A leucine on a strand of CheD, a probable chemoreceptor glutamine deamidase from the Terrabacteria group, sits where a strand and a helix of this 63-residue minibinder meet the target. All structures here are models, and every effect on binding is a computed estimate that no experiment has checked.

The target sequence: MGDIKQYYLQPGFIYVSKDNYLINTVLGSCISVCIWDCELNFGGMNHYIYSRDKCGERNAKFGDVSTPYLIKLMREYGSEIKNLRAHVVGGGFNPELGSKIGDENSEIAIEILKAYNIIIVTKDLGEATGRKVIFNNSNGEILVYKGINVRRSDWYNDNTK

The starting binder: SEFEFYYKFKNDKEKEAVQKIEDAIMNGKSYEEVMKLFEELEKYFSPVMAVFMLEMIKEIYGV

The two are predicted to dock like this:
């Protein structure tokens, strides 16, 4: 298996490292944006839950905060935008919940990456499926495993009233 | 068909190695037999595929 470190990324967090990691997470309606620098060979990943911060909380659980901050961290570590590549994965739909949260999460990631002119290499989005993602932050290799049983808590809806 | 993944195989040797492990599982080989095969074939896997395959084997056999 070698000496490559693994890091499990929790919902609501961002991880960037100059060191090589296999970053993994589990996604229901949530999205992970995976970004790497194809010249400097490092990268990072987020895992966000909701598309936009409507309450002014301004934390990484919101896609309109999390993805710009992930890009900011890459640039602080020395990246130029032209060398960044991205994968966008997740945003599944749970038919039992009848929610569009996954679609909104997918749309905001694509909108932001396009606004930054970051090349999107892979989109693996939507469908009535959970996902496990394993991302190599040094070279952009990715495996997206679908059809797994994700926990009920990995699915979000607006029926909590 | 319950399992579906997106992955760009490194080369034909990696693809063949994955197929051999899948075939062994489908043919009812024991956990020990499949793990011996995995250890022999691990050298053909990218780090991402190696982690995935090990996790998948353990999940299938309940280890």
């Amino acid at each position: 298996m070698g000496d490559i470190k693994q890091y499990y990324l929790q919902p609501g967090f961002i991880y960037v490292s100059k060191d090589n990691y296999l970053i993994n997470t589990v996604l229901g309606s949530c999205i992970s944006v995976c970004i790497w620098d194809c010249e400097l060979n490092f990268g990072g990943m987020n895992h966000y839950i909701y598309s936009r911060d409507k309450c002014g909380e301004r934390n990484a659980k919101f896609g309109d905060v999390s993805t710009p901050y992930l890009i900011k961290l890459m640039r602080e570590y020395g990246s130029e935008i032209k060398n960044l590549r991205a994968h966008v994965v997740g945003g599944g739909f749970n038919p039992e919940l009848g929610s569009k949260i996954g679609d909104e999460n997918s749309e905001i990631a694509i909108e932001i990456l396009k606004a930054y002119n970051i090349i999107i290499v892979t989109k693996d989005l939507g469908e009535a499926t959970g996902r496990k993602v394993i991302f190599n932050n040094s070279n952009g290799e990715i495996l997206v495993y679908k059809g797994i049983n994700v926990r009920r808590s990995d699915w979000y809806n607006d029926n909590t009233k | 068909s319950e399992f579906e993944f997106y992955y760009k195989f490194k080369n034909d040797k990696e693809k063949e190695a994955v197929q051999k492990i899948e075939d062994a599982i489908m043919n009812g080989k024991s956990y020990e037999e499949v793990m011996k095969l995995f250890e022999e074939l691990e050298k053909y896997f990218s780090p991402v595929m190696a982690v995935f395959m090990l996790e998948m084997i353990k999940e299938i056999y309940g280890v």

That leucine is L143. The binder's strand pairs with target V144 and K146, while its third helix lies across target L22, I134 and L143.

The first candidate combines V48S and F52W in that helix. V48 nestles among target I134, N136, E141 and L143, and F52 rests on L143 and Y145. The predicted loss is large, with no reliable bound arrangement. Serine probably gives up nonpolar packing and tryptophan may crowd the site, but their effects cannot be separated.

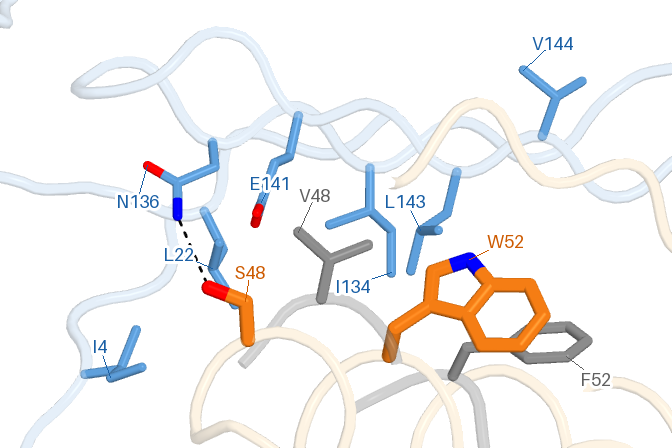
V48S and F52W, with old side chains gray, new ones orange, and target residues including I134 and L143 blue. Dashes in these pictures mark polar contacts in a single prediction; only those that persist from model to model count as bonds in the text.

Next come Y7F, at a loop residue touching target L143, and E42I, at a second-helix residue hydrogen-bonded to the backbone of target M1. This pair scores far below the start and cannot be placed with confidence. Each replacement removes a polar group, and either could matter.

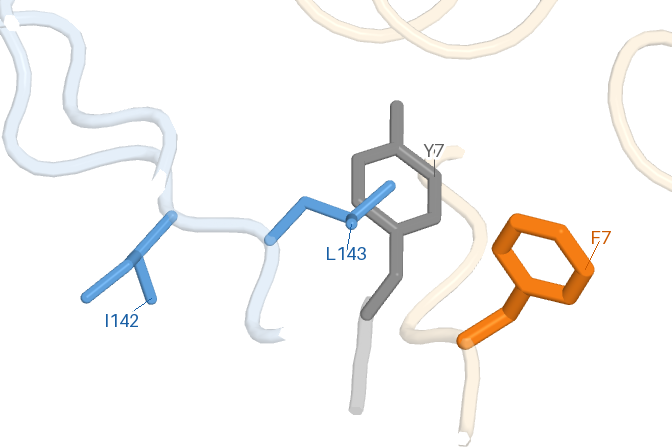
Y7F beside target I142 and L143.

E4K and F5A alter the strand, where E4 makes a backbone hydrogen bond and a salt bridge with target K146, and F5 covers target L143 and Y145. Predicted binding is weaker. K4 keeps only the backbone bond and A5 reaches only Y145, so the missing ring is a plausible cause, though the charge reversal may contribute.

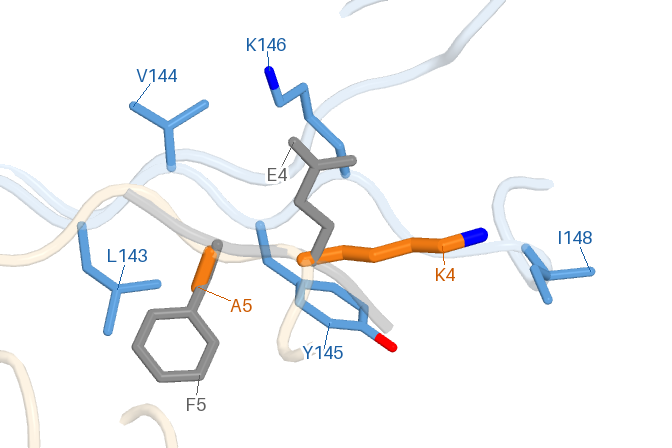
E4K and F5A near target L143, Y145 and K146.

E55Q neutralizes the third-helix glutamate that pairs with target K132. The candidate scores level with the start. Glutamine merely grazes K132 and its neighbors, while binder Y6 gains a hydrogen bond to target T122. The salt bridge seems dispensable.

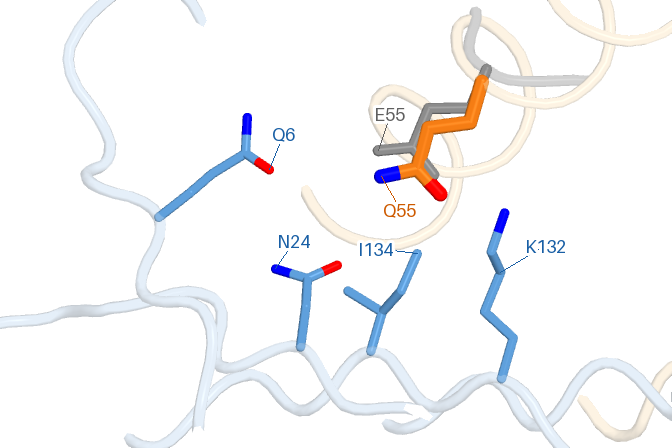
E55Q among target Q6, N24, K132 and I134.

E2L changes a loop residue with no lasting hold on the target. It brings a predicted gain and is carried forward. Leucine finds no steady partner either, and binder E4 stops packing against target K146, so the contacts leave the gain unexplained.

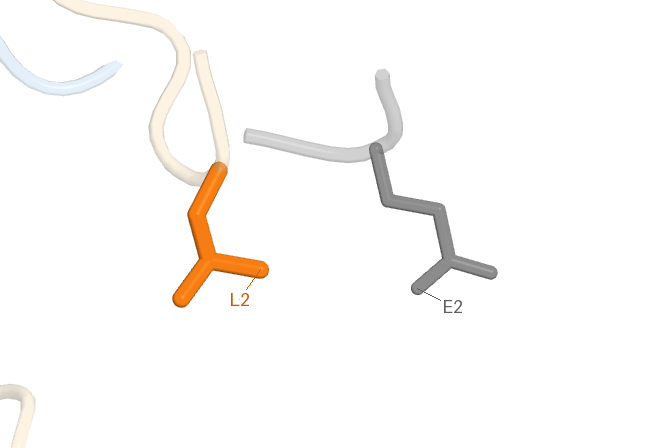
E2L, with no target residue close enough to draw.

P47F and E55Y put rings into the third helix, where P47 touches target I4 and L22 and E55 pairs with K132. Predicted binding matches the best design so far, so neither is kept. F47 retains proline's partners, Y55 leans on K132, and binder F52 now reaches target I134. Added bulk apparently offers no net benefit.

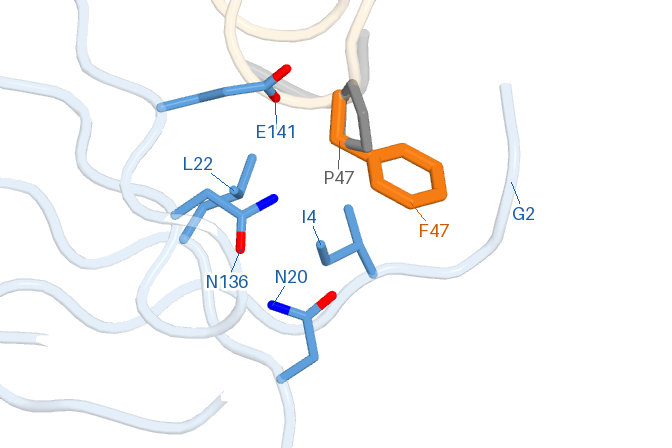
P47F near target I4 and L22.

P47V and V48K replace the same proline and the valine lodged against target I134 and L143. This is expected to be a far weaker binder, and no convincing complex emerges. Burying lysine's charge in a largely nonpolar patch is the likeliest cost, although V48K is not tested alone.

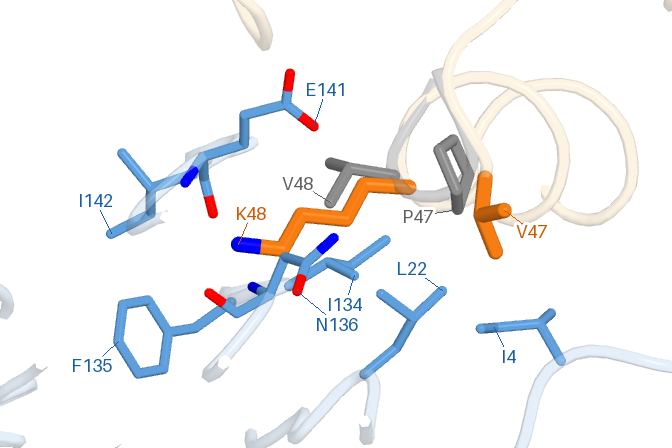
P47V and V48K with target L22, I134, N136 and E141.

F5Y adds a hydroxyl to the ring lying on target L143 and Y145. Predicted binding is stronger, and the tyrosine stays. It keeps both contacts, while binder F3 now meets Y145 and E4 packs against target K146 again. The strand may simply sit better.

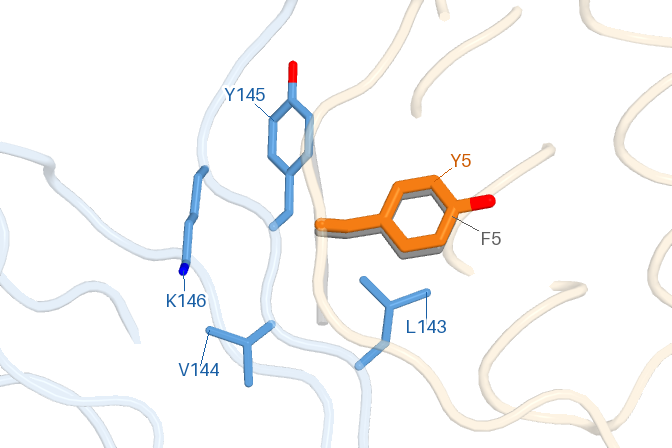
F5Y alongside target L143 and Y145.

S1V replaces the binder's first residue, whose backbone hydrogen-bonds to target N149. The result is a predicted loss. Valine makes no stable contact, and binder Y5 loses target Y145, suggesting that a disturbance at the terminus spreads along the strand.

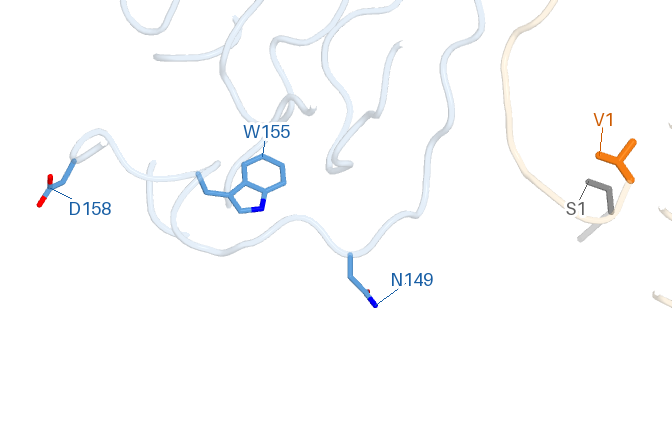
S1V near target N149, W155 and D158.

E4L and E42R remove two acids. E4 packs against target K146, bonds to the backbones of K146 and G147, and lies near the like-charged E127; binder E42 touches target M1. The candidate scores below the best design so far. The K146 and M1 contacts survive, but the G147 bond goes and binder F3 leaves target Y145, perhaps reflecting a looser strand.

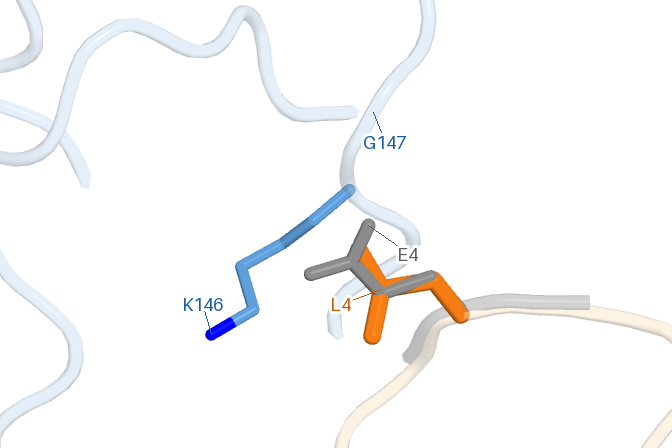
E4L beside target K146 and G147.

E4N changes that same strand position, together with K10R in a loop that only brushes target E141. This is expected to be a stronger binder, and both replacements are retained. N4 keeps the backbone bond and packing with K146, while R10 forms a salt bridge with E141. The new bridge or reduced repulsion from target E127 could each be responsible.

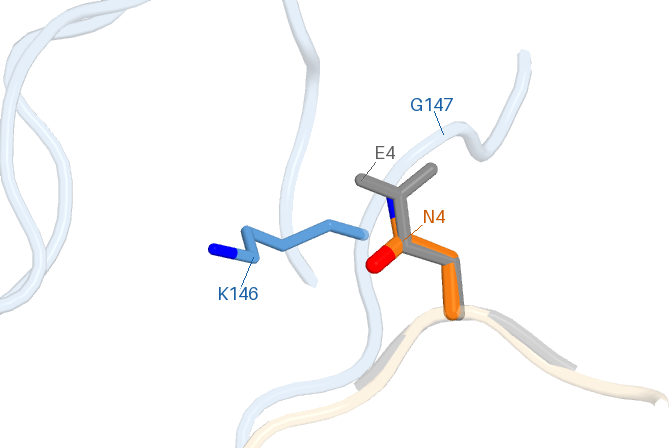
E4N with target K146 and G147.

N4G and Y7F alter the residues against target K146 and L143, respectively. Predicted binding is far weaker, with no trustworthy placement. Glycine may make the strand too flexible, but this second large loss involving Y7F also raises suspicion about the missing hydroxyl.

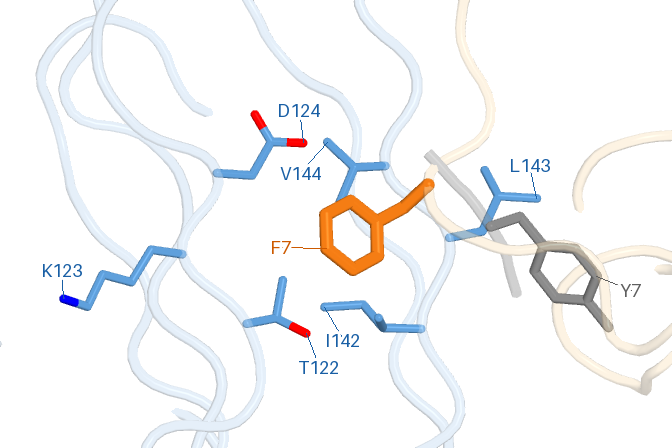
Y7F near target D124, I142 and L143.

Y7W and F52V change two rings that touch target L143, with F52 also covering Y145. A large predicted loss follows, and the binder shifts. W7 meets target E141 and I142, V52 meets L22, I134 and L143, and the backbone bonds from binder N4 and Y6 to target K146 and V144 break. Binder L2 pairs with K146 instead, so the original rings may help set the strand's register.

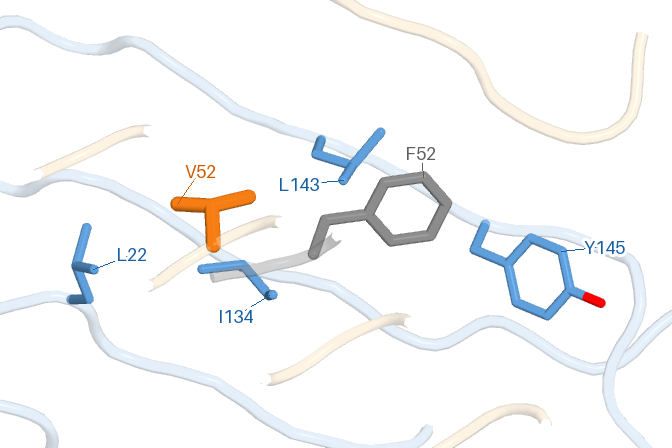
F52V among target L22, I134, L143 and Y145.

Y7V and F52E remove both of those rings from target L143. The candidate scores far below the best design so far, and its binding geometry is unresolved. Lost aromatic packing and a charge on nonpolar surface are both plausible penalties.

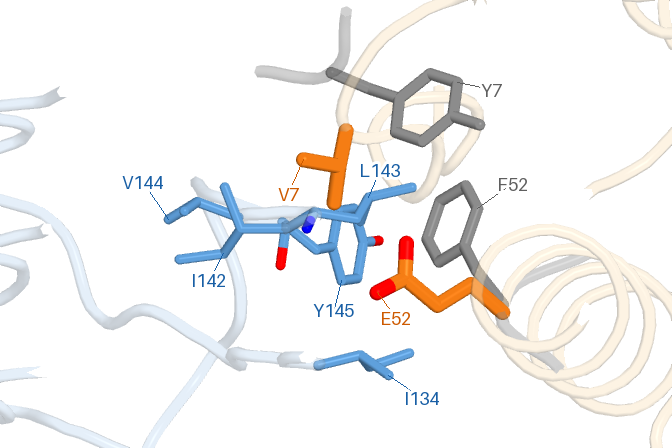
Y7V and F52E around target L143 and Y145.

S46K lengthens a loop residue that skims target E141. Predicted binding weakens. The lysine forms a salt bridge with E141, but binder R10 loses its own, and binder N4 and V48 lose packing with target K146 and N136. The two cations probably compete for one acid.

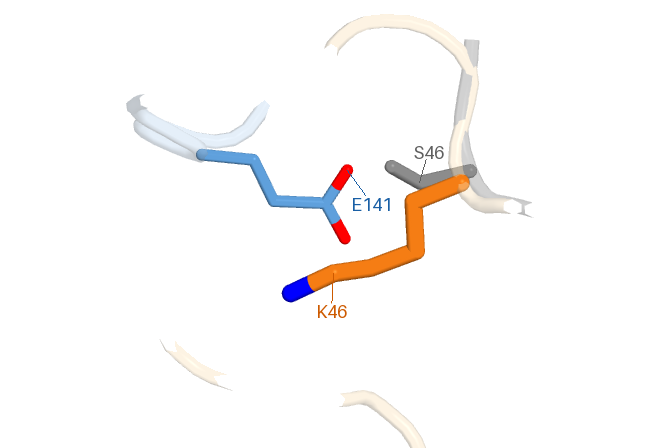
S46K beside target E141.

P47A trims the proline resting on target M1, I4 and L22. The prediction is essentially unchanged, and proline remains. Alanine still reaches I4 and L22, which suggests the ring is not required.

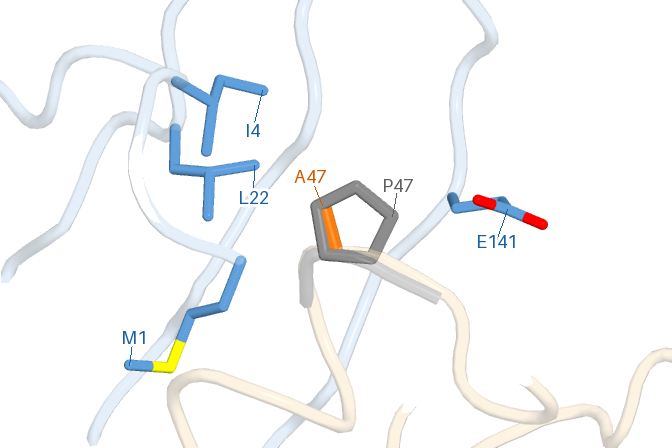
P47A near target M1, I4 and L22.

E42N replaces a glutamate that now makes only glancing contact with target M1. It scores about the same and is not adopted. Asparagine has no steady partner, consistent with a peripheral position.

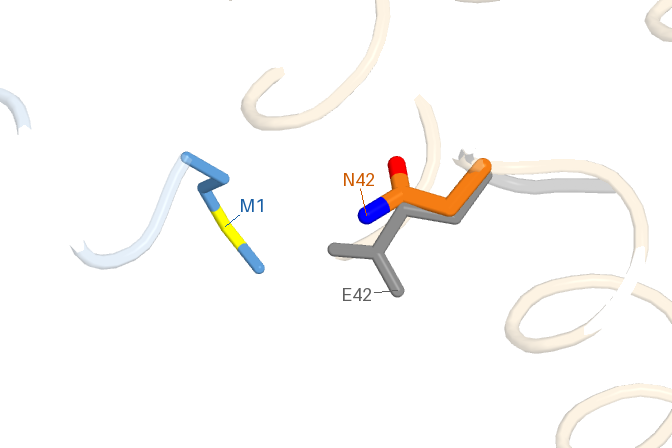
E42N beside target M1.

Y5F takes the hydroxyl back off the ring on target L143 and Y145. There is no clear predicted gain or loss, so tyrosine stays. Phenylalanine holds both contacts, implying that the ring matters most and that tyrosine's earlier advantage depends on context.

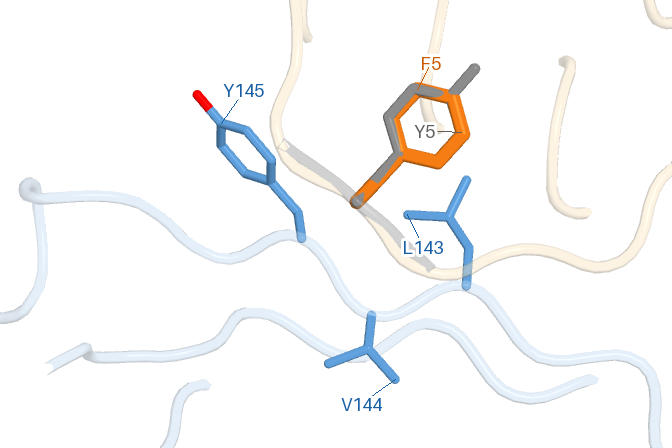
Y5F alongside target L143 and Y145.

N4K changes the strand residue paired with target K146, and L41G a second-helix residue with no regular target contact. The pair scores above the best design so far and is kept. K4 holds K146, adds a backbone bond to target G147 and packs against N149, whose backbone now pairs with binder L2. G41 makes no steady contact. Longer strand pairing is the likely reason, though neither replacement is isolated.

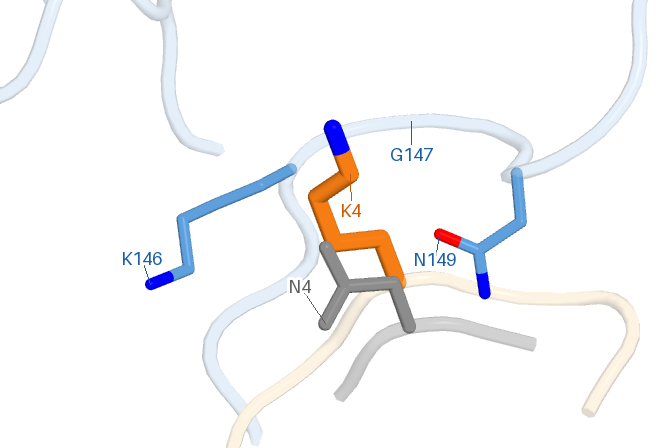
N4K with target K146, G147 and N149.

That candidate is the best overall. It differs from the start by E2L, E4K, F5Y, K10R and L41G, with far stronger predicted binding and a confidently modeled interface.

Its sequence: SLFKYYYKFRNDKEKEAVQKIEDAIMNGKSYEEVMKLFEEGEKYFSPVMAVFMLEMIKEIYGV

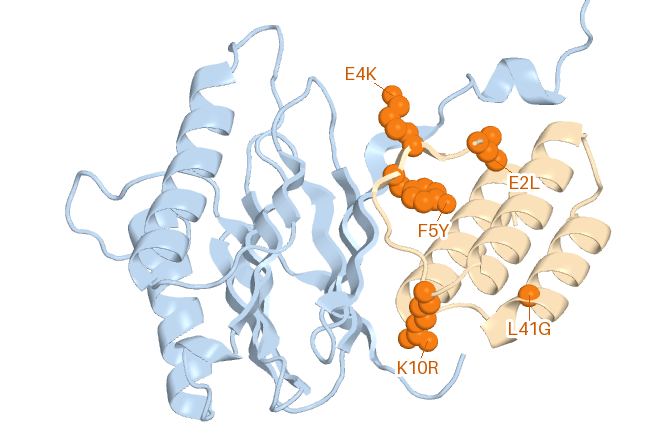
The whole final complex, with the target pale blue, the binder pale orange, and side chains that differ from the start as orange spheres.

For this target, the predictions favor a binder strand that pairs with the backbone from V144 to N149, beside nonpolar cover for I134, L143 and Y145. On the binder, that means an aromatic ring at position 5, tyrosine at 7, a compact hydrophobe at 48 and phenylalanine at 52, although the evidence for the last three comes only from paired replacements. They also favor serine at 1, leucine at 2, lysine or asparagine at 4, and arginine at 10 facing target E141. Binder positions 42, 47 and 55 tolerate some variety. The models argue against polar or charged side chains at 48 and 52, glycine in the strand, and a second cation competing for target E141.